# Fitting a nanobody to the polar strands of a LytTR domain

The target, a bacterial HTH LytTR-type domain-containing protein, posed a problem of mixed chemistry. Its site lay mostly on β-strands, with acidic and basic side chains scattered among tyrosines, histidines and small aliphatic residues. A binder had to cover this surface while finding partners for the polar groups it shielded from water.

Target sequence: MARLLAPASTAPAAPPLRWIRASSGELTHQVPVDQVLYFQADDKYTVVRTAQAEHLIRTPILELAAQLDPQQFQQVHRSTLVNLAALAGTRRDEASRLWLRLHGVAQELPVSRAYVHLFRAM

Starting nanobody: EVQLQASGGGLVQAGGSLRLSCAASGRDASDRYMAWFRQAPGKEREFVTAIRRSGIPSSYTDSVKGRFTISRDNAKNTVYLEMNSLKPEDTAVYYCATADPLSTIVPGVEGSYDYWGQGTQVTVSS

Here is the predicted structure of the unmutated complex.
């Protein structure tokens, strides 16, 4: 119990993922992380959205968040990690809900209340 | 094997609204990725919009954004296209199509879709 100080855990943290491997039948796509606009949980899968396509993977959002560069991908919803480089802007609706607008896709992404503080105007 | 039946087309004046339906039946008809395409006379068939099996819309083509809404009722294996503020350039045969939800899908590419409906005519008069 008294060993809460870091043991000599000198192993470096794993580098952030650079690629997402997504299977589609017999084909495996190697999707560059930089091309991913967002990850979004959808039922028992995670959608990997690029400007051109949607891929499915089984890795949950929380596990992805731990493996991605936090300066590149921000969780904005329990279900959603967004590529900050793809962010085009924000919009509030009549109910004061915050929506993210992205480059490359027409669909807006909701921001849950826990994450709204990240998008305050400067 | 999936069979798709598109319906709800008709003649409407510019500025009007229509609601299209696409009912899916057959083996493996539930929980599929669904899309609408349209083909105007003398033009190639073009992508309009798509919806994930969960009911979350995944894509809209720019020319219909804000005017068209895709939705689904999974209990009925039916997808809907609510078309508002219709323009003469929306005149086309509208086709529904489906894809294996476990595949990589390029929404605007016809090769992503394995089954197609017969289409329903939408005509928007000026």
């Amino acid at each position: 119990m008294a060993r809460l100080l870091a043991p000599a855990s000198t192993a470096p943290a794993a580098p952030p993922l650079r690629w997402i491997r997504a299977s589609s039948g017999e084909l495996t796509h190697q999707v560059p992380v930089d091309q991913v606009l967002y990850f979004q949980a959808d039922d028992k899968y995670t959608v990997v959205r690029t400007a051109q396509a949607e891929h499915l993977i089984r890795t949950p959002i929380l596990e992805l968040a731990a493996q991605l560069d936090p300066q590149q991908f921000q969780q904005v919803h329990r279900s959603t990690l967004v590529n900050l480089a793809a962010l085009a802007g924000t919009r509030r609706d009549e109910a004061s809900r915050l929506w993210l607008r992205l480059h490359g896709v027409a669909q807006e992404l909701p921001v849950s209340r826990a994450y709204v503080h990240l998008f305050r105007a400067m | 094997e999936v069979q798709l039946q598109a319906s709800g087309g008709g003649l409407v004046q510019a500025g009007g609204s229509l609601r299209l339906s696409c009912a899916a039946s057959g083996r493996d008809a539930s929980d599929r990725y669904m899309a609408w395409f349209r083909q105007a006379p003398g033009k190639e068939r073009e992508f309009v919009t798509a919806i994930r099996r969960s009911g979350i819309p995944s894509s809209y083509t720019d020319s219909v954004k804000g005017r068209f809404t895709i939705s689904r009722d999974n209990a009925k294996n039916t997808v809907y296209l609510e078309m508002n503020s219709l323009k003469p350039e929306d005149t086309a045969v509208y086709y529904c199509a489906t894809a294996d939800p476990l595949s990589t899908i390029v929404p605007g590419v016809e090769g992503s879709y394995d089954y197609w409906g017969q289409g329903t005519q939408v005509t928007v008069s000026s």

All structures and outcomes here were computed, and none was checked by experiment. Numbering runs sequentially along each chain, without an antibody scheme. Substitutions were always in the binder, and each trial was compared with the running best, initially the starting nanobody.

## Trial 1: Ser58→Ala

In CDR2, the backbone of Ser58 hydrogen-bonded to target Arg49. With alanine, the modelled interface deteriorated. The bond disappeared and only glancing contacts remained, suggesting that serine helped position this stretch of backbone.

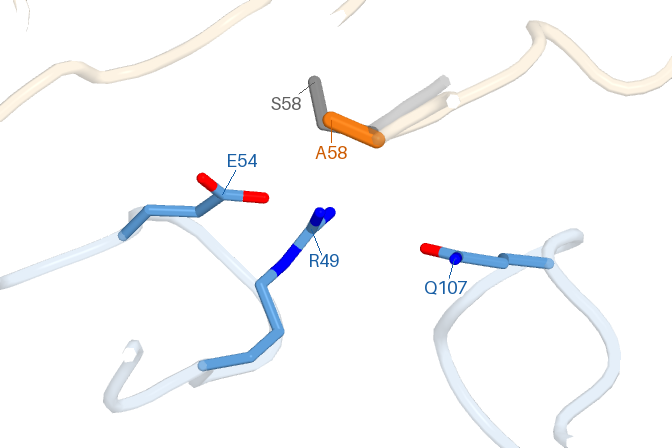
Ser58→Ala beside target Arg49, Glu54 and Gln107, with the old side chain gray, the new one orange and target residues blue. The close-ups each come from a single predicted structure, whose polar contacts are dashed; the text follows the consensus of the predictions, so the two can differ.

## Trial 2: Pro107→Phe

Pro107 in CDR3 only grazed target Gln52 and Ala53. Phenylalanine improved the modelled interface greatly and joined the running best. It lay against target Arg49, Gln52, Ala53 and Glu54, and formed a backbone-to-backbone hydrogen bond with Gln52. Binder Arg52 lost its packing on target Glu54 but no longer sat near the like-charged Arg49. The gain probably came from both the broad ring and a backbone NH, which proline lacks.

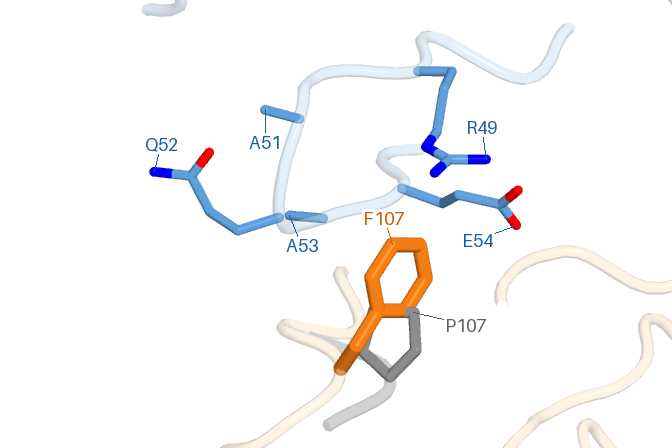
Pro107→Phe with target Arg49, Gln52, Ala53 and Glu54.

## Trial 3: Arg53→Leu

Arg53 in CDR2 formed a salt bridge with target Asp43. Leucine was expected to hurt, and was dropped. It rested on target Tyr45 instead, while binder Asp31 gained a salt bridge to target Lys44 but approached the like-charged Asp43. The new contacts apparently did not repay the lost charge pair.

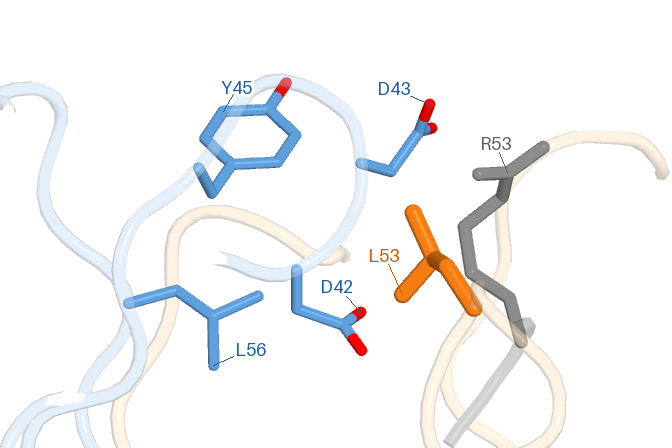
Arg53→Leu near target Asp42, Asp43 and Tyr45.

## Trial 4: Ile105→Phe

Ile105 in CDR3 paired its backbone with that of target Glu54. The modelled interface deteriorated sharply with phenylalanine. The pairing survived, and binder Tyr33 and Ser58 even gained hydrogen bonds to Glu54, so the contacts did not explain the loss.

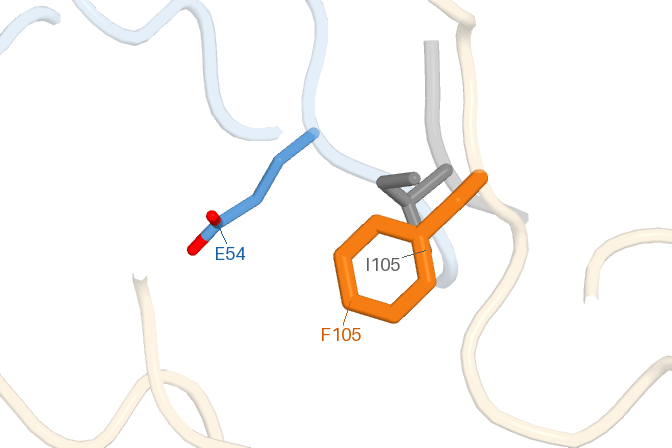
Ile105→Phe beside target Glu54.

## Trial 5: Arg53→Gly, Ser54→Arg, Ile105→Trp

Arg53 paired with target Asp43, Ser54 hydrogen-bonded to target Asp42, and Ile105 held the backbone of target Glu54. This combination was expected to hurt badly. Gly53 had no lasting contact, though Arg54 formed a salt bridge with Asp42 and Trp105 added packing on Glu54. The lost Asp43 pairing and another aromatic at 105 were both plausible causes.

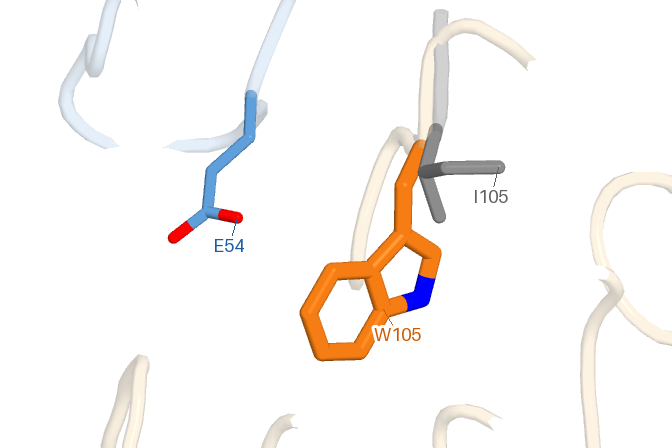
Ile105→Trp beside target Glu54.

## Trial 6: Pro57→Thr, Ile105→Val, Val109→Asp

Pro57 in CDR2 brushed target Gln107, Ile105 bonded to target Glu54 through its backbone, and Val109 in CDR3 had no steady partner. The modelled interface improved, and all three substitutions were carried forward. Thr57 settled against Gln107, Val105 kept the backbone bond, and Asp109 made no stable contact. Binder Arg52 gained a salt bridge to target Asp42, and Ser58 a hydrogen bond to Glu54. No single substitution could be credited.

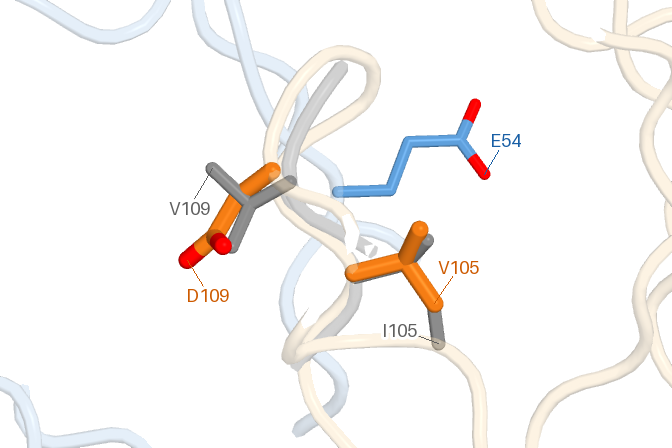
Ile105→Val and Val109→Asp, with target Glu54.

## Trial 7: Ile56→Ala, Val105→Ile, Phe107→Leu

Ile56 in CDR2 skimmed target Gln40 and Asp42, Val105 paired with target Glu54, and Phe107 covered target Arg49 and Gln52 through Glu54. Together the substitutions were expected to hurt. Leu107 kept the backbone bond but packed only on Gln52, while binder Arg52 lost its bridge to Asp42 and again lay near Arg49. Reduced coverage at 107 may have contributed.

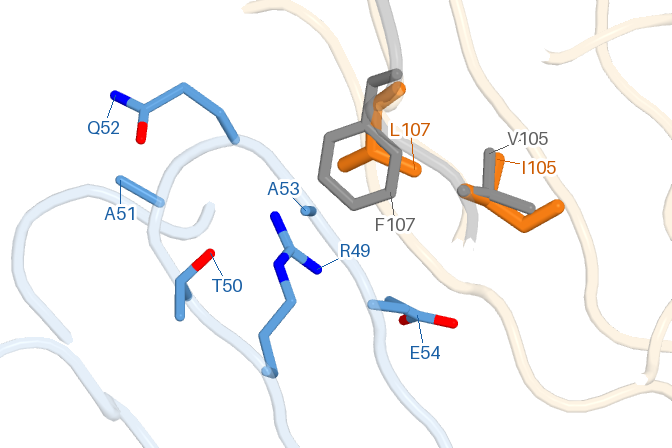
Phe107→Leu and Val105→Ile with target Arg49 through Glu54.

## Trial 8: Val105→Tyr

Val105 engaged target Glu54 backbone to backbone. Tyrosine made the modelled interface deteriorate, despite keeping that bond and adding another to Glu54. The contacts offered no explanation, but valine favors extended backbone and may have suited this pairing better than a bulky ring.

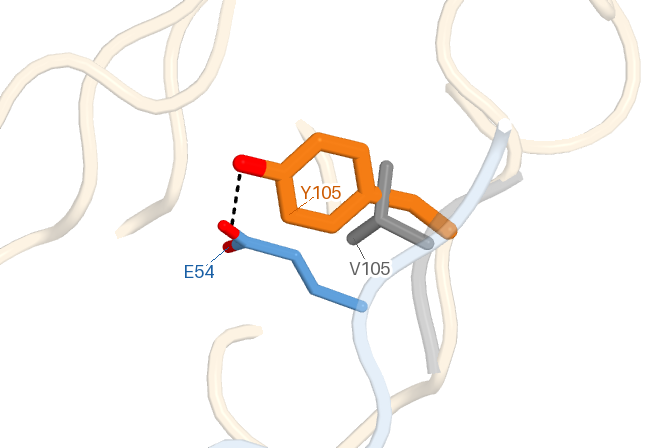
Val105→Tyr beside target Glu54.

## Trial 9: Tyr33→Ser, Ile56→Gly, Ser59→Arg

All three made only light contact: Tyr33 in CDR1 with target Glu54, Ile56 with target Gln40 and Asp42, and Ser59 in CDR2 with target Arg49 and Gln107. A large deterioration of the modelled interface followed. Arg59 reached the backbone of target Ala51, but binder Arg52 and Ser54 both lost their bonds to Asp42. These peripheral changes seemingly disturbed CDR2's hold on the acidic patch.

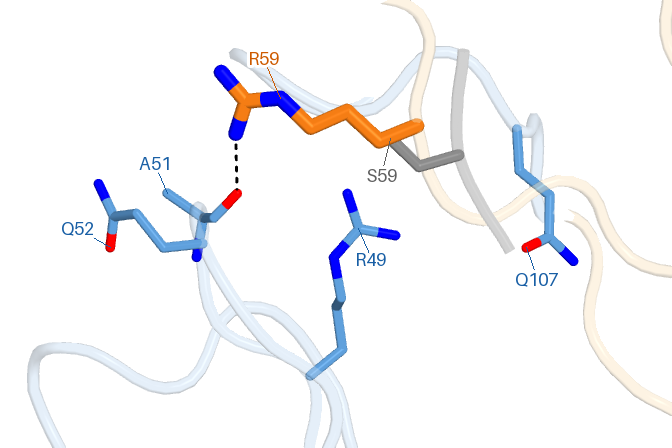
Ser59→Arg among target Arg49, Ala51, Gln52 and Gln107.

## Trial 10: Thr57→Val, Val105→Pro, Val106→Leu

Thr57 rested on target Gln107, Val105 paired with target Glu54, and Val106 in CDR3 lay on target Ala53. The set was expected to hurt considerably. Val57 kept its contact, but Pro105 lost the backbone bond, Leu106 made only slight contact, and binder Thr104 lost its hydrogen bond to target His55. Proline's missing NH was a likely contributor.

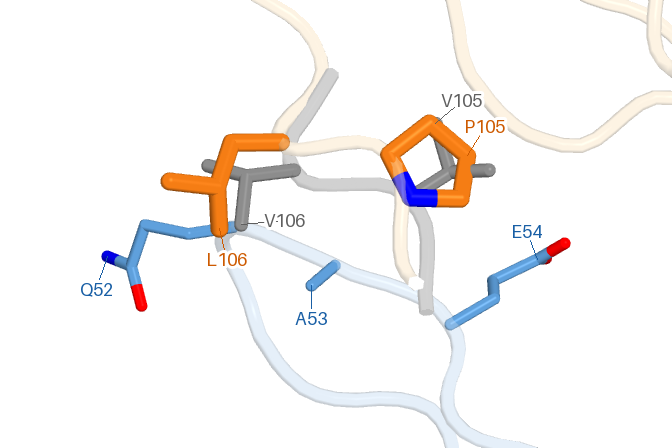
Val105→Pro and Val106→Leu with target Gln52, Ala53 and Glu54.

## Trial 11: Ser58→Thr, Val106→Arg, Phe107→Tyr

Ser58 bonded to target Arg49 and Glu54, Val106 touched target Ala53, and Phe107 spread across those three residues and target Gln52. Here the modelled interface deteriorated markedly. Tyr107 kept the ring's contacts and added a hydrogen bond to Arg49, and Arg106 still touched Ala53. However, Thr58 lost the Glu54 bond, binder Arg52 its bridge to target Asp42, and Thr57 its packing. A shift in CDR2 may have outweighed the gain.

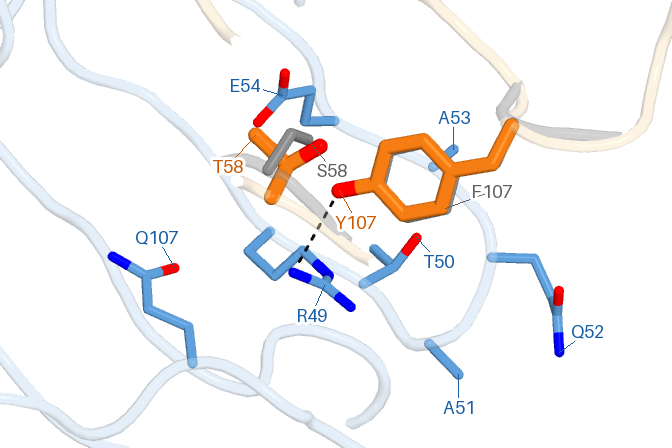
Phe107→Tyr and Ser58→Thr with target Arg49 through Glu54 and Gln107.

## Trial 12: Ser58→Asn

Ser58 hydrogen-bonded to target Arg49 and Glu54. Asparagine was expected to hurt. Both bonds vanished, suggesting, with the alanine result, that this position needed serine's particular combination of small size and a hydroxyl.

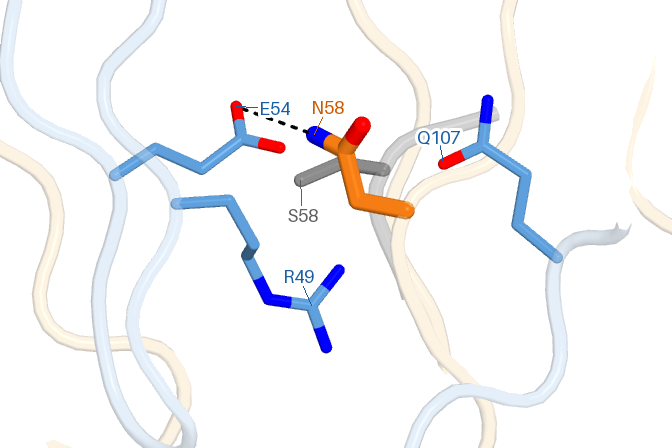
Ser58→Asn near target Arg49, Glu54 and Gln107.

## Trial 13: Thr104→Gln

Thr104 in CDR3 nestled against target His29 and His55, hydrogen-bonding to His55 and, through its backbone, to target Ser24. Glutamine caused a steep deterioration of the modelled interface. It kept the packing and the Ser24 bond but hydrogen-bonded to His29 in place of His55. The longer, more flexible side chain probably fitted the histidines less well.

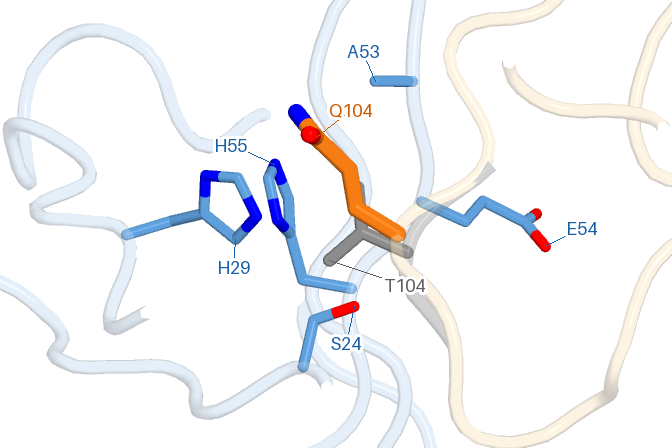
Thr104→Gln with target Ser24, His29 and His55.

## Trial 14: Thr57→Pro, Val106→Thr, Phe107→Pro

Thr57 contacted target Gln107, Val106 contacted target Ala53, and Phe107 both packed on and hydrogen-bonded to target Gln52. The modelled interface deteriorated. All three new residues merely grazed the target, and binder Arg52 lost its bridge to target Asp42. Undoing the earlier gain at 107 probably accounted for part of this.

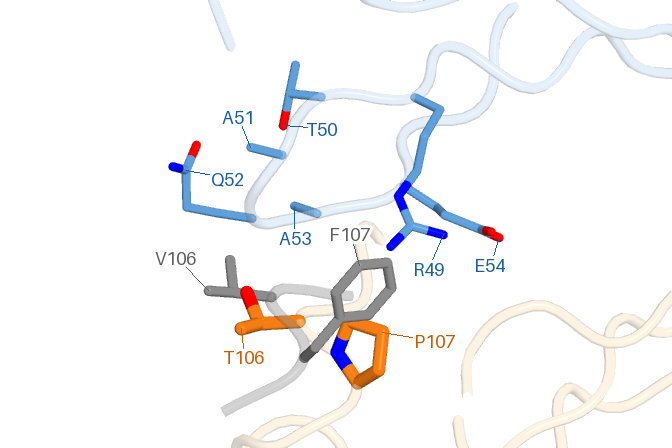
Phe107→Pro and Val106→Thr with target Arg49 through Glu54.

## Trial 15: Arg53→Asn, Ser54→Gly, Val105→Asn

These positions bonded to target Asp43, Asp42 and Glu54, respectively. Changing them together was expected to hurt severely. No reliable binding pose emerged, so new contacts could not be read, though removing two partners of the aspartates was a plausible cause.

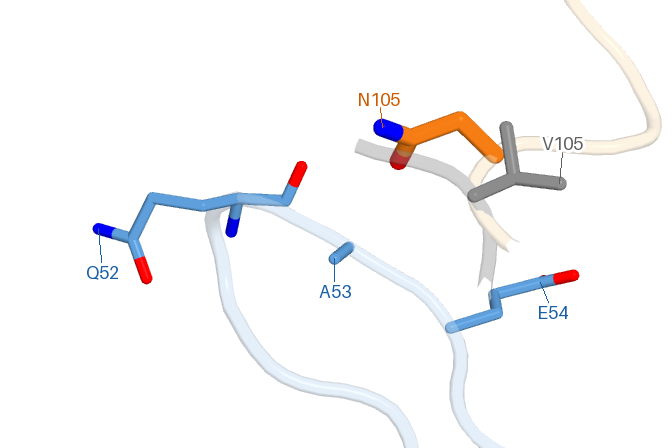
Val105→Asn near target Gln52, Ala53 and Glu54.

## Trial 16: Tyr33→Asn

Tyr33 lightly touched target Glu54. Asparagine left the modelled interface essentially unchanged and was not kept. It had no steady contact, suggesting that the ring contributed little.

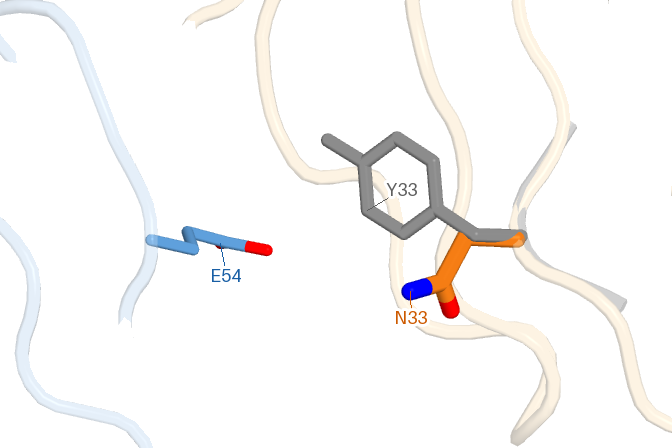
Tyr33→Asn with target Glu54.

## Trial 17: Thr57→Pro

Thr57 leaned on target Gln107. Restoring proline alone was expected to make little difference, and threonine stayed. Proline also packed on Gln107, although binder Ser58 lost its bond to target Glu54. Threonine thus seemed unlikely to explain the gain in trial 6 by itself.

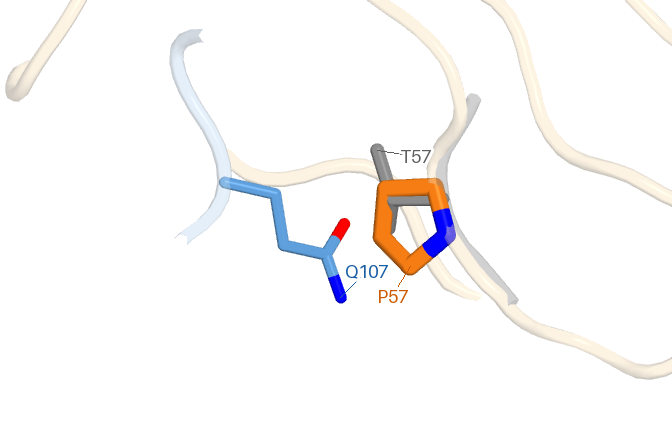
Thr57→Pro beside target Gln107.

## Trial 18: Arg52→His, Ser59→Thr, Ser103→Trp

Arg52 in CDR2 hydrogen-bonded to target Tyr38 and Gln40, bridged target Asp42 and Glu54, and lay on target Val47. Ser59 skimmed target Arg49 and Gln107, and Ser103 in CDR3 skimmed target Ser24, Glu54 and Leu56. The modelled interface deteriorated drastically, leaving no dependable pose. Histidine, shorter and mostly neutral, probably could not sustain arginine's network, though tryptophan might also have crowded the site.

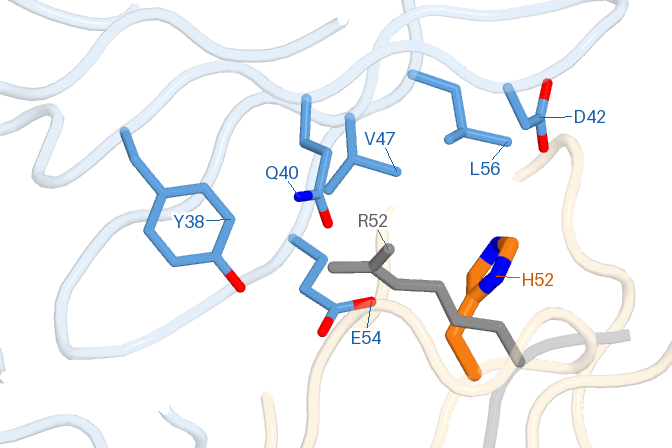
Arg52→His among target Tyr38, Gln40, Asp42, Val47 and Glu54.

## What this target wants from a binder

The overall best came from trial 6 and carried Pro57→Thr, Ile105→Val, Pro107→Phe and Val109→Asp. Its modelled interface was confidently predicted and greatly improved over the start.

Final nanobody: EVQLQASGGGLVQAGGSLRLSCAASGRDASDRYMAWFRQAPGKEREFVTAIRRSGITSSYTDSVKGRFTISRDNAKNTVYLEMNSLKPEDTAVYYCATADPLSTVVFGDEGSYDYWGQGTQVTVSS

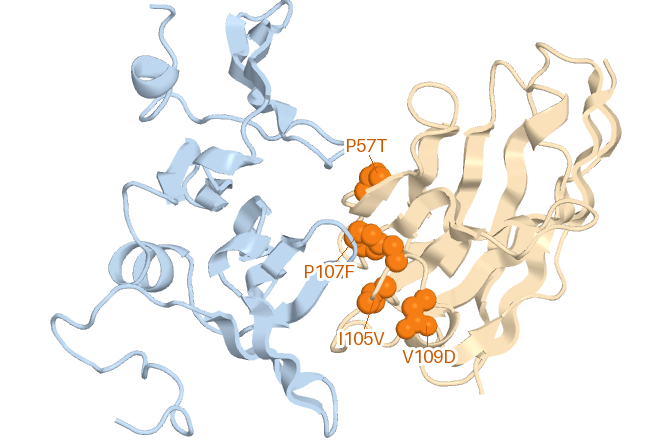
The final complex, with the target pale blue, the binder pale orange and side chains that differ from the start as orange spheres.

In CDR2, the predictions favored positive charge and small hydroxyls: Arg52 between target Asp42 and Glu54, Arg53 against target Asp43, Ser54 at Asp42, and Ser58 beside target Arg49. Arg53 and Ser58 were supported by single substitutions, whereas Arg52 and Ser54 were changed only in combinations.

In CDR3, they favored backbone pairing with target Gln52 and Glu54, with compact Thr104 at the target's histidines, a β-branched residue at 105, and the ring of Phe107, the clearest single gain. Binder Leu102 on target Tyr45, Val106 on target Ala53, and framework Tyr60 and Lys65 on target Ala106 completed the interface. Positions 33 and 57 each tolerated a substitution.

The predictions argued against aromatics at 105, proline at 105 or 107, a longer side chain at 104, and removing partners of the target's aspartates. An added hydrogen bond did not by itself signal a better design.